# Fitting a nanobody to a helix and a strand

A site that mixes greasy side chains with charged ones asks a binder to cover the former without leaving the latter short of water or polar partners. Here a nanobody faces such a site, largely a helix and a neighbouring strand, on a dinitrogenase iron-molybdenum cofactor biosynthesis domain-containing protein from Methanobacteriales. All structures and binding outcomes here are computed, with no measurements behind them.

Target: MKIAVATSDQVNTDHFGRAKGFAIYQWDGDELEFVEYLPTNINPEEKHQWQKGLSILGDCEVIIAAQVGMKAKYGIKKANLKLVEEEGTVEEVLERFIKHEKFMSNL

Starting nanobody: QVQLQESGGGLVQAGGSLRLSCAASGNPVSNMHVGWYRQAPGKEREFVAGIWASVITYADSVKGRFTISRDNAKNTVYLQMNSLKPEDTAVYYCAALEDDGDEVYWGQGTQVTVSS

Backbone model:
């Protein structure tokens, strides 16, 4: 499972459409591994920049962001991606997401 | 200690609707992973739907027919079941896992029976 976390400083989650990039992680059901940081070249002062972010996520299955605008939510849904809107550090939000995946599967 | 009480089960005709409630005490539902599971006679318990923070997940067999929701003021999680089929007949259980805990808490279950 590939997970993309919207982040500008690689410490905190950020707004999907304004983040400077995405931290990409691979989760195999047991181990979480950092893969790469993908810069988006987003200009936060320009409108409709969320499409640039979405275009670089390739084979990701899950997107984590602190906030997501309504148009971006629609685009993520049409791309068949799971969206997690969760504030916090990248580490904290990934921990909570993995805990939830394990909760749903361990019954 | 978290306690969960399910309600809203019963007998309904195929194509009908029911709403299940899971009332929680001991921790706010906003601080928990909450899920609905079901077990039909002679079958293993299976996941139905889950809610945590902004994340909602459905089993493929119920997508488009069932809706999970949360009311934080009432500390209750709901399962709206529409377009019910006989194969949805089961005991439905609410389960919860606290964000900072390791133990899954279970309700007693509520029977749903869908007649053709």
């Amino acid at each position: 499972m590939k997970i993309a976390v919207a982040t500008s400083d690689q410490v905190n989650t950020d707004h999907f459409g304004r983040a400077k990039g995405f931290a990409i992680y691979q989760w195999d059901g047991d181990e979480l591994e950092f893969v790469e940081y993908l810069p988006t070249n987003i200009n936060p002062e320009e409108k409709h920049q969320w499409q640039k972010g979405l275009s670089i996520l390739g084979d990701c299955e899950v997107i984590i962001a602190a906030q997501v605008g309504m148009k971006a939510k629609y685009g993520i849904k049409k791309a068949n991606l799971k969206l997690v809107e969760e504030e916090g550090t990248v580490e904290e939000v990934l921990e909570r997401f993995i805990k939830h995946e394990k909760f749903m599967s361990n019954l | 200690q978290v306690q969960l009480q399910e309600s809203g089960g019963g007998l309904v005709q195929a194509g009908g609707s029911l709403r299940l409630s899971c009332a929680a005490s001991g921790n706010p539902v906003s601080n928990m992973h909450v899920g609905w599971y079901r077990q039909a006679p002679g079958k293993e318990r299976e996941f139905v739907a889950g809610i945590w923070a902004s994340v909602i997940t459905y089993a493929d067999s119920v997508k488009g027919r069932f809706t999970i929701s949360r009311d934080n003021a009432k500390n209750t999680v709901y399962l709206q079941m529409n377009s019910l089929k006989p194969e949805d007949t089961a005991v439905y259980y609410c389960a919860a896992l606290e964000d900072d805990g390791d133990e899954v808490y279970w309700g007693q279950g509520t029977q749903v029976t869908v007649s053709s």

Numbering is sequential along each chain, not an antibody scheme. Initially, the binder's CDR2 loop meets target V84 and E85 on the strand, while binder H33, W52 and CDR3 cover the helix around target K99, H100 and F103. Each design mutates the template, meaning the best design so far.

## V34M+V104T

Problem: Hypothetically, would V34M+V104T make binding worse or better?

Solution: Neither, by prediction. Binder position 34 only grazes target F103 with either side chain. Binder T104, more polar than valine, loses most of its packing against that ring at no evident net cost. The template stays.

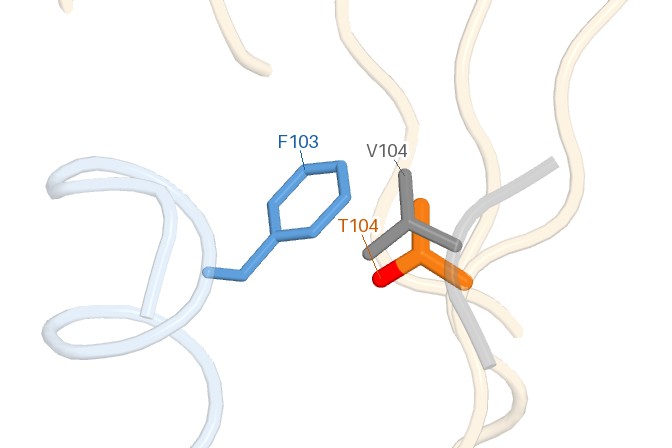
Binder V104T beside target F103, with the old side chain gray, the new orange and the target blue. In every panel, a dashed line is a polar contact in that particular model; some don't hold up in repeat predictions, and the text doesn't count them.

## V55L+D99Y

Problem: Is V55L+D99Y likely to strengthen binding?

Solution: Yes, the predicted gain is large. In CDR2, the longer L55 keeps target V84 and reaches target K82. In CDR3, Y99 retains the backbone hydrogen bond to target K99, adding packing against target R96 and a hydrogen bond to target E86. Binder H33 also gains contact with that arginine. Greater reach plausibly helps, though neither mutation is isolated. Both enter the template.

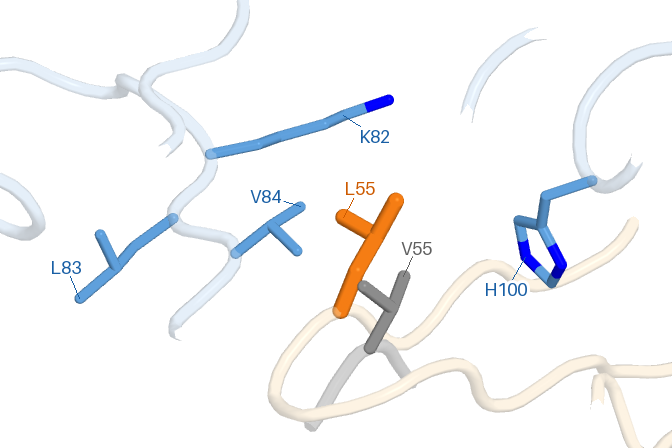
Binder V55L with target K82, L83, V84 and H100.

## G35E+D100G

Problem: Does G35E+D100G weaken or strengthen the association?

Solution: It is predicted to weaken it greatly. Binder G35 and D100 only skim target F103 and K99, respectively, and the variant cannot be placed reliably. Glutamate may force charge into a hydrophobic space, or the new glycine may loosen CDR3. Neither is kept.

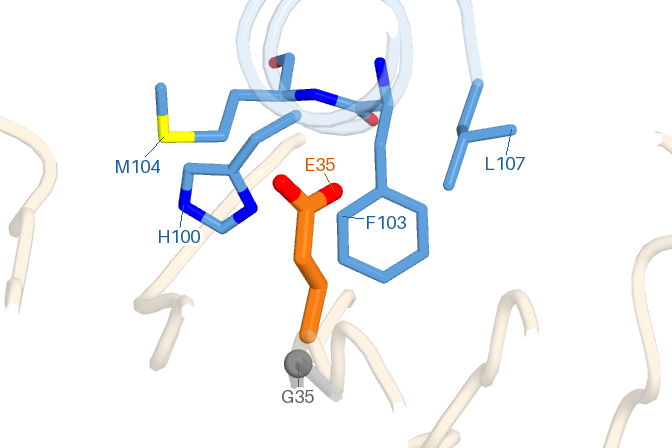
Binder G35E, overlaid on the template's pose, with target H100, F103, M104 and L107.

## V34M+W52H

Problem: Does V34M+W52H sacrifice binding strength?

Solution: No, predicted strength is preserved. Binder W52 lies against target V84, R96, F97 and H100. The smaller histidine keeps R96 and H100 and hydrogen-bonds to target E86, while binder L55 picks up F97, perhaps compensating. Binder M34 remains peripheral, and the template stands.

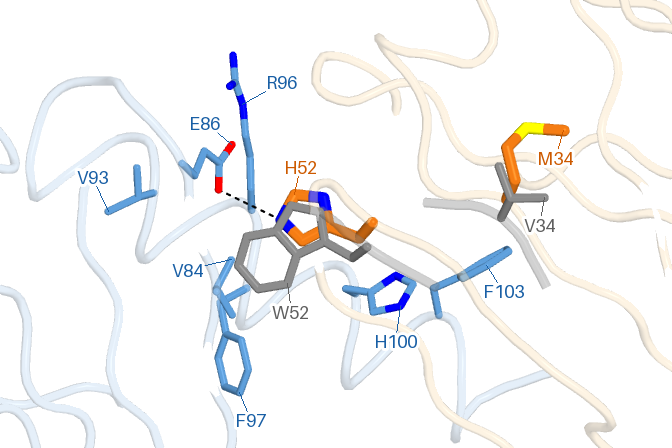
Binder V34M+W52H with target V84, E86, V93, R96, F97, H100 and F103.

## A95S+Y99R

Problem: With A95S+Y99R swapped in, does the binder hold on any differently?

Solution: Yes, its modelled hold is far poorer, with no dependable pose. Serine puts a hydroxyl where binder A95 meets target F103, and arginine replaces the tyrosine lying against target R96. Buried polarity or charge repulsion could be responsible. Both are dropped.

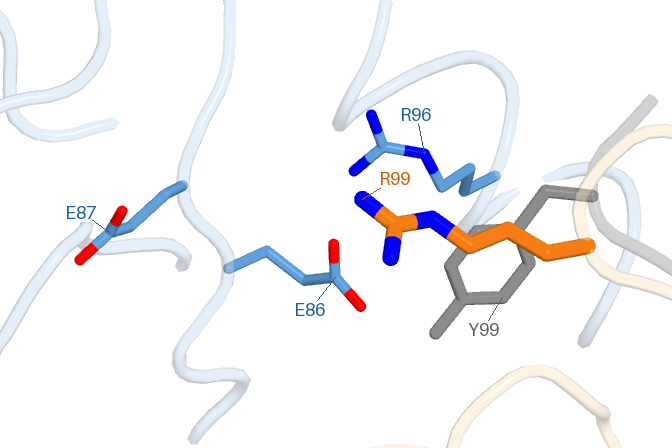
Binder Y99R with target E86, E87 and R96.

## H33S+Y99F

Problem: Up, down, or flat: binding after H33S+Y99F?

Solution: Flat, as computed. Binder S33 still hydrogen-bonds to target H100 but gives up target R96 and K99. Binder F99 lacks the hydroxyl that bonds to target E86, yet packs against all three of those helix residues. Target K99 trades its bond to binder G101 for a salt bridge with binder D102. These exchanges may cancel, and the template stays.

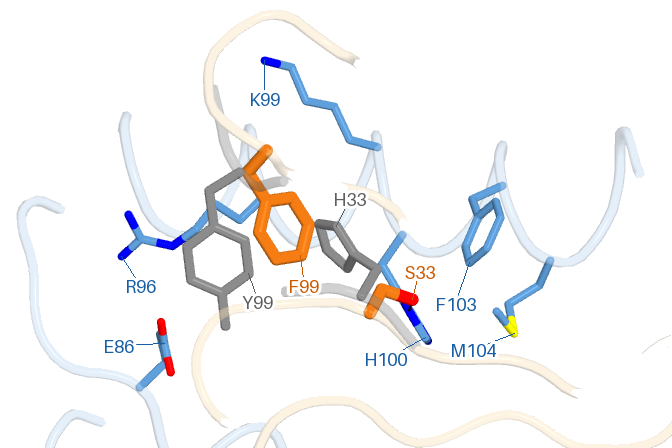
Binder H33S+Y99F with target E86, R96, K99, H100, F103 and M104.

## H33W+W52T

Problem: Would H33W+W52T make this a worse binder or a better one?

Solution: Far worse in the prediction, which yields no trustworthy complex. Both original binder rings rest against target R96 and H100. Tryptophan may overcrowd position 33, while threonine may leave a hollow at 52. Neither carries forward.

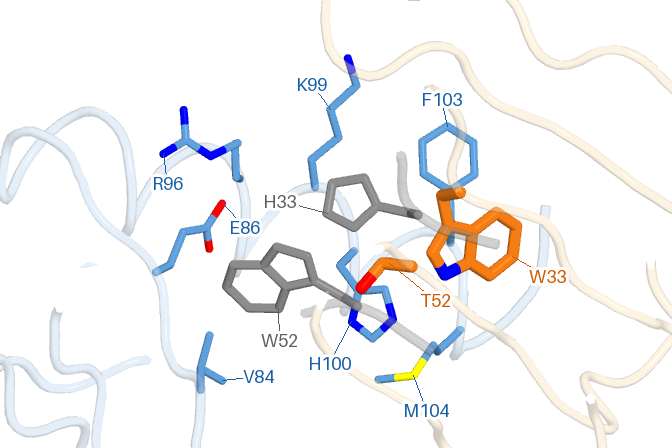
Binder H33W+W52T with target V84, E86, R96, K99, H100, F103 and M104.

## G101M+V104L

Problem: Is G101M+V104L likely to tighten binding?

Solution: No, predicted binding falls sharply, and the pose is uncertain. In the template, binder G101 bonds through its backbone to target K99, and binder V104 touches target F103 and L107. Extra bulk at either position could distort CDR3. The pair is discarded.

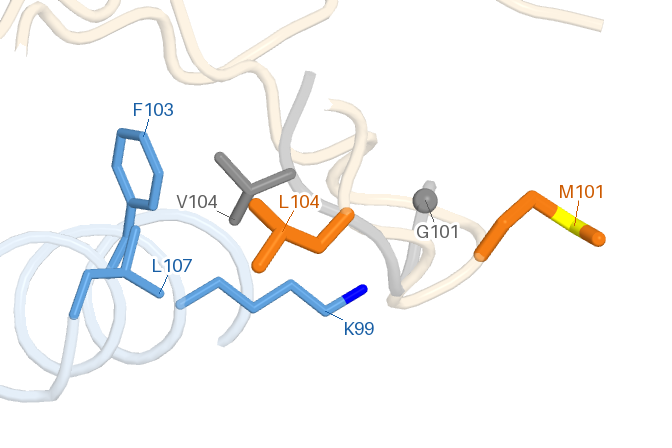
Binder G101M+V104L with target K99, F103 and L107.

## W52Y+Y99N

Problem: Does W52Y+Y99N weaken or strengthen the association?

Solution: It weakens the modelled association. Binder Y52 exchanges packing on target V84 and F97 for a bond to target E86, much as the tolerated histidine does. Binder N99 keeps only the backbone bond to target K99, losing target E86 and R96. That casts suspicion on the missing ring at 99, without isolating it. The template stands.

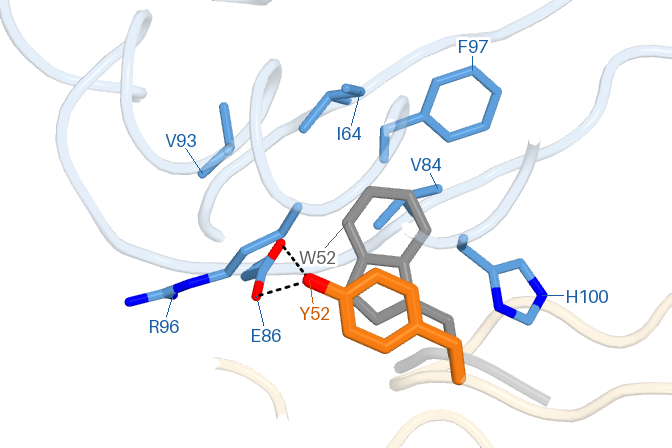
Binder W52Y with target I64, V84, E86, V93, R96, F97 and H100.

## W52H

Problem: Does W52H alone cost binding strength?

Solution: No, computed strength is about the same. Binder H52 again gives up target V84 and F97 and bonds to target E86, with binder L55 covering F97. A polar contact apparently can offset a smaller ring. The template retains tryptophan.

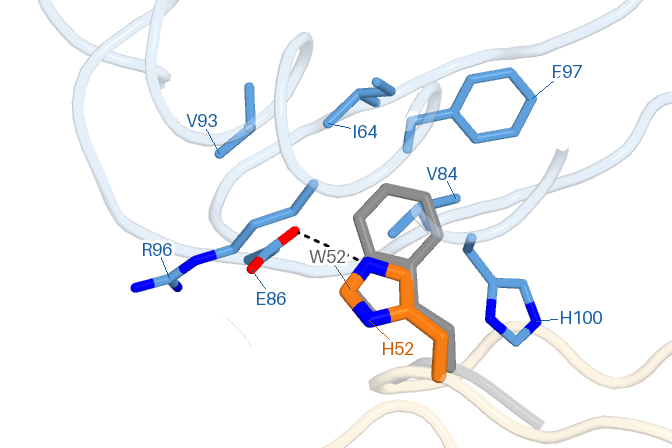
Binder W52H with target I64, V84, E86, V93, R96, F97 and H100.

## L97S+G101Y

Problem: If we swap in L97S+G101Y, does the binder's grip change?

Solution: Yes, it is predicted to loosen. Binder S97 still touches target F103 but replaces leucine's packing on target K99 with a hydrogen bond. Binder Y101 keeps the backbone bond to that lysine. Despite added packing elsewhere, binder H33 loses its hydrogen bond to target H100, which may contribute. Neither mutation stays.

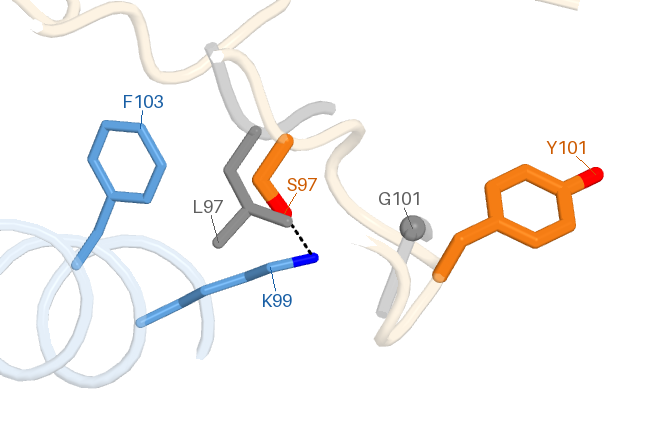
Binder L97S+G101Y with target K99 and F103.

## A95I+L97H

Problem: Up, down, or flat: binding after A95I+L97H?

Solution: Far down, by prediction. Both binder positions keep their partners, and I95 adds target L107. However, binder V104 leaves target F103, and binder H33 loses its bond to target H100. Crowding around F103 may shift the fit. The template is unchanged.

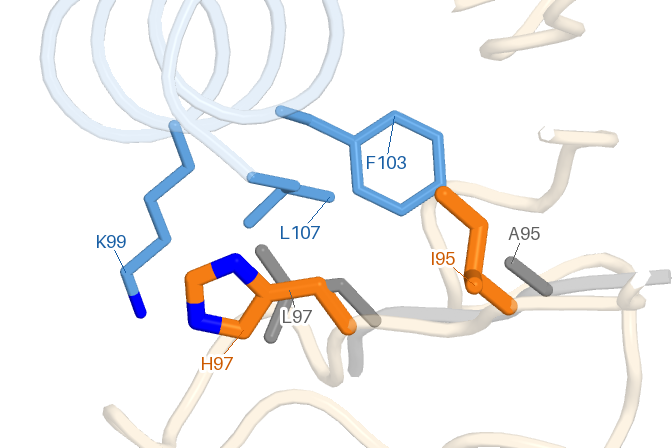
Binder A95I+L97H with target K99, F103 and L107.

## S54G

Problem: In principle, would S54G make binding worse or better?

Solution: Much worse, as modelled. Binder S54 hydrogen-bonds to the backbone of target L83 and E85, whereas glycine merely brushes L83. This lone mutation suggests that serine anchors CDR2 to the strand, though glycine's flexibility may also hurt. Serine stays.

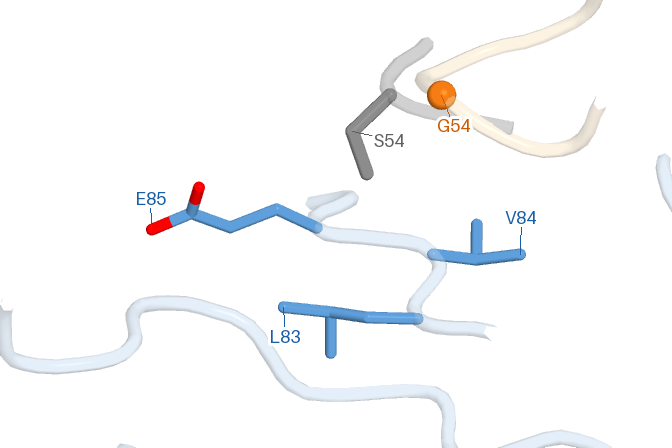
Binder S54G with target L83, V84 and E85.

## V34I+G101A

Problem: Is V34I+G101A likely to strengthen binding?

Solution: No, it is expected to weaken it. Binder position 34 still grazes target F103, A101 keeps the backbone bond to target K99, and binder W52 gains target E86. These contacts do not explain the decline; perhaps the loop needs glycine's backbone freedom. Neither mutation is adopted.

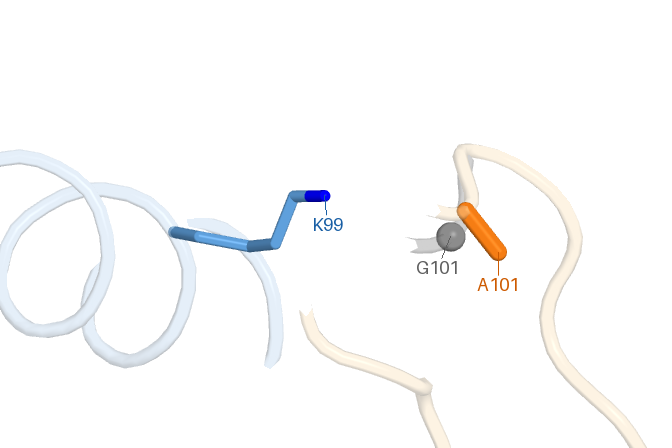
Binder G101A with target K99.

## V104T

Problem: Does V104T alone weaken or strengthen the association?

Solution: It strengthens the predicted association and joins the template. Threonine, shaped like valine but more polar, keeps target F103 and releases target L107. Binder framework residue Y37 gains a hydrogen bond to the backbone of target M104, a possible source of the benefit. The earlier neutral result comes with V34M and a different template, so context seems to matter.

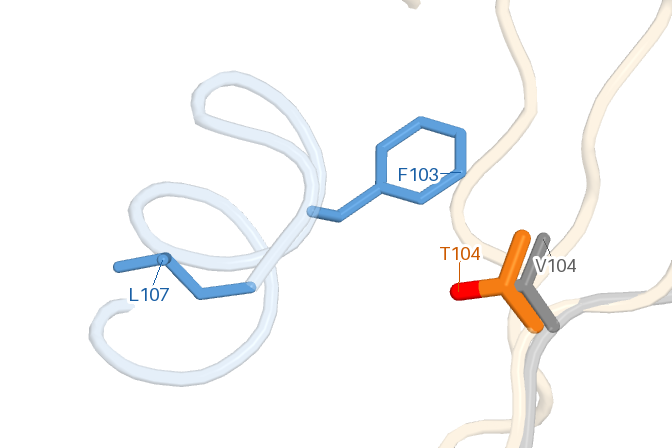
Binder V104T with target F103 and L107.

## I56P+G101S

Problem: Does I56P+G101S sacrifice binding strength?

Solution: Yes, the computed loss is large. Binder position 56 has no lasting target contact before or after, and S101 keeps the backbone bond to target K99. Yet binder H33 and Y37 lose their bonds to target H100 and M104, respectively, and binder L97 slips off target K99. Either mutation might reshape its loop, and both are dropped.

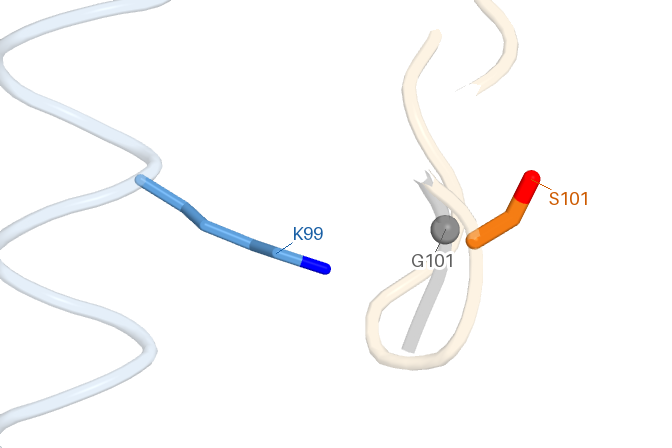
Binder G101S with target K99.

## N31R+E98P

Problem: With N31R+E98P in place, does the binder hold on any differently?

Solution: Yes, it is predicted to hold better. Binder N31 has no steady contact, and R31 sits near the like charge of target R96, which hardly explains a gain. Binder P98, like the glutamate, only skims target K99. Proline may instead stiffen CDR3, where D102 gains a salt bridge to that lysine and Y99 now packs against target E86. Credit cannot be divided, and both enter the template.

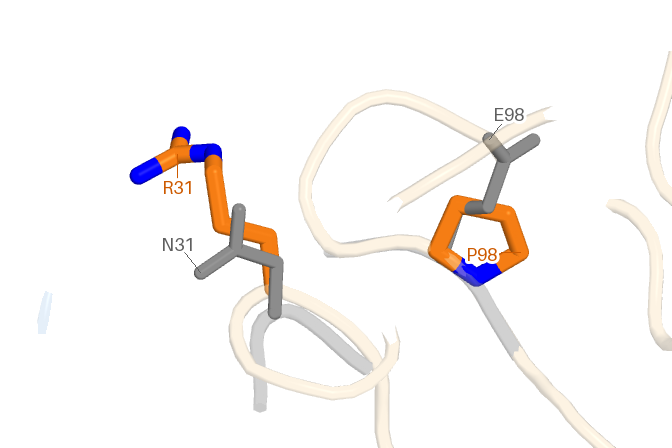
Binder N31R+E98P, with no target residue near enough to draw.

## What this target wants

The best design is V55L+D99Y+V104T+N31R+E98P. It has a confidently modelled interface and far better predicted binding than the start.

Final nanobody: QVQLQESGGGLVQAGGSLRLSCAASGNPVSRMHVGWYRQAPGKEREFVAGIWASLITYADSVKGRFTISRDNAKNTVYLQMNSLKPEDTAVYYCAALPYDGDETYWGQGTQVTVSS

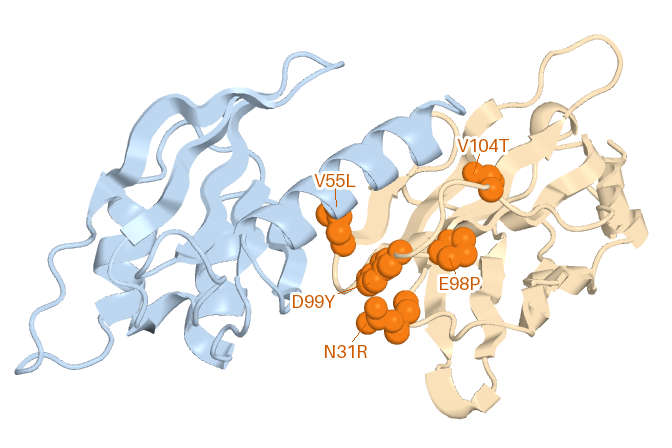
The final complex, with the target pale blue, the binder pale orange and mutated side chains as orange spheres.

Along the target strand, the predictions favor serine at binder position 54 for backbone hydrogen bonds, with leucine beside it at 55. Around target E86 and R96, they favor rings at binder positions 52 (tryptophan or histidine) and 99 (tyrosine, or phenylalanine alongside H33S).

Along the helix, they favor a hydrogen bond from binder position 33 to target H100, and compact packing around target F103 from binder A95, L97 and T104. Binder Y37 bonds to the nearby target backbone, while binder G101 and D102 engage target K99.

The clearest thing to avoid is removing the binder's S54 side chain. Replacing binder G101 accompanies weaker predicted binding every time, though always with a second mutation. Paired mutations likewise caution against charge at binder position 35, proline at 56, losing the ring at 52 or 99, and replacing A95 or L97.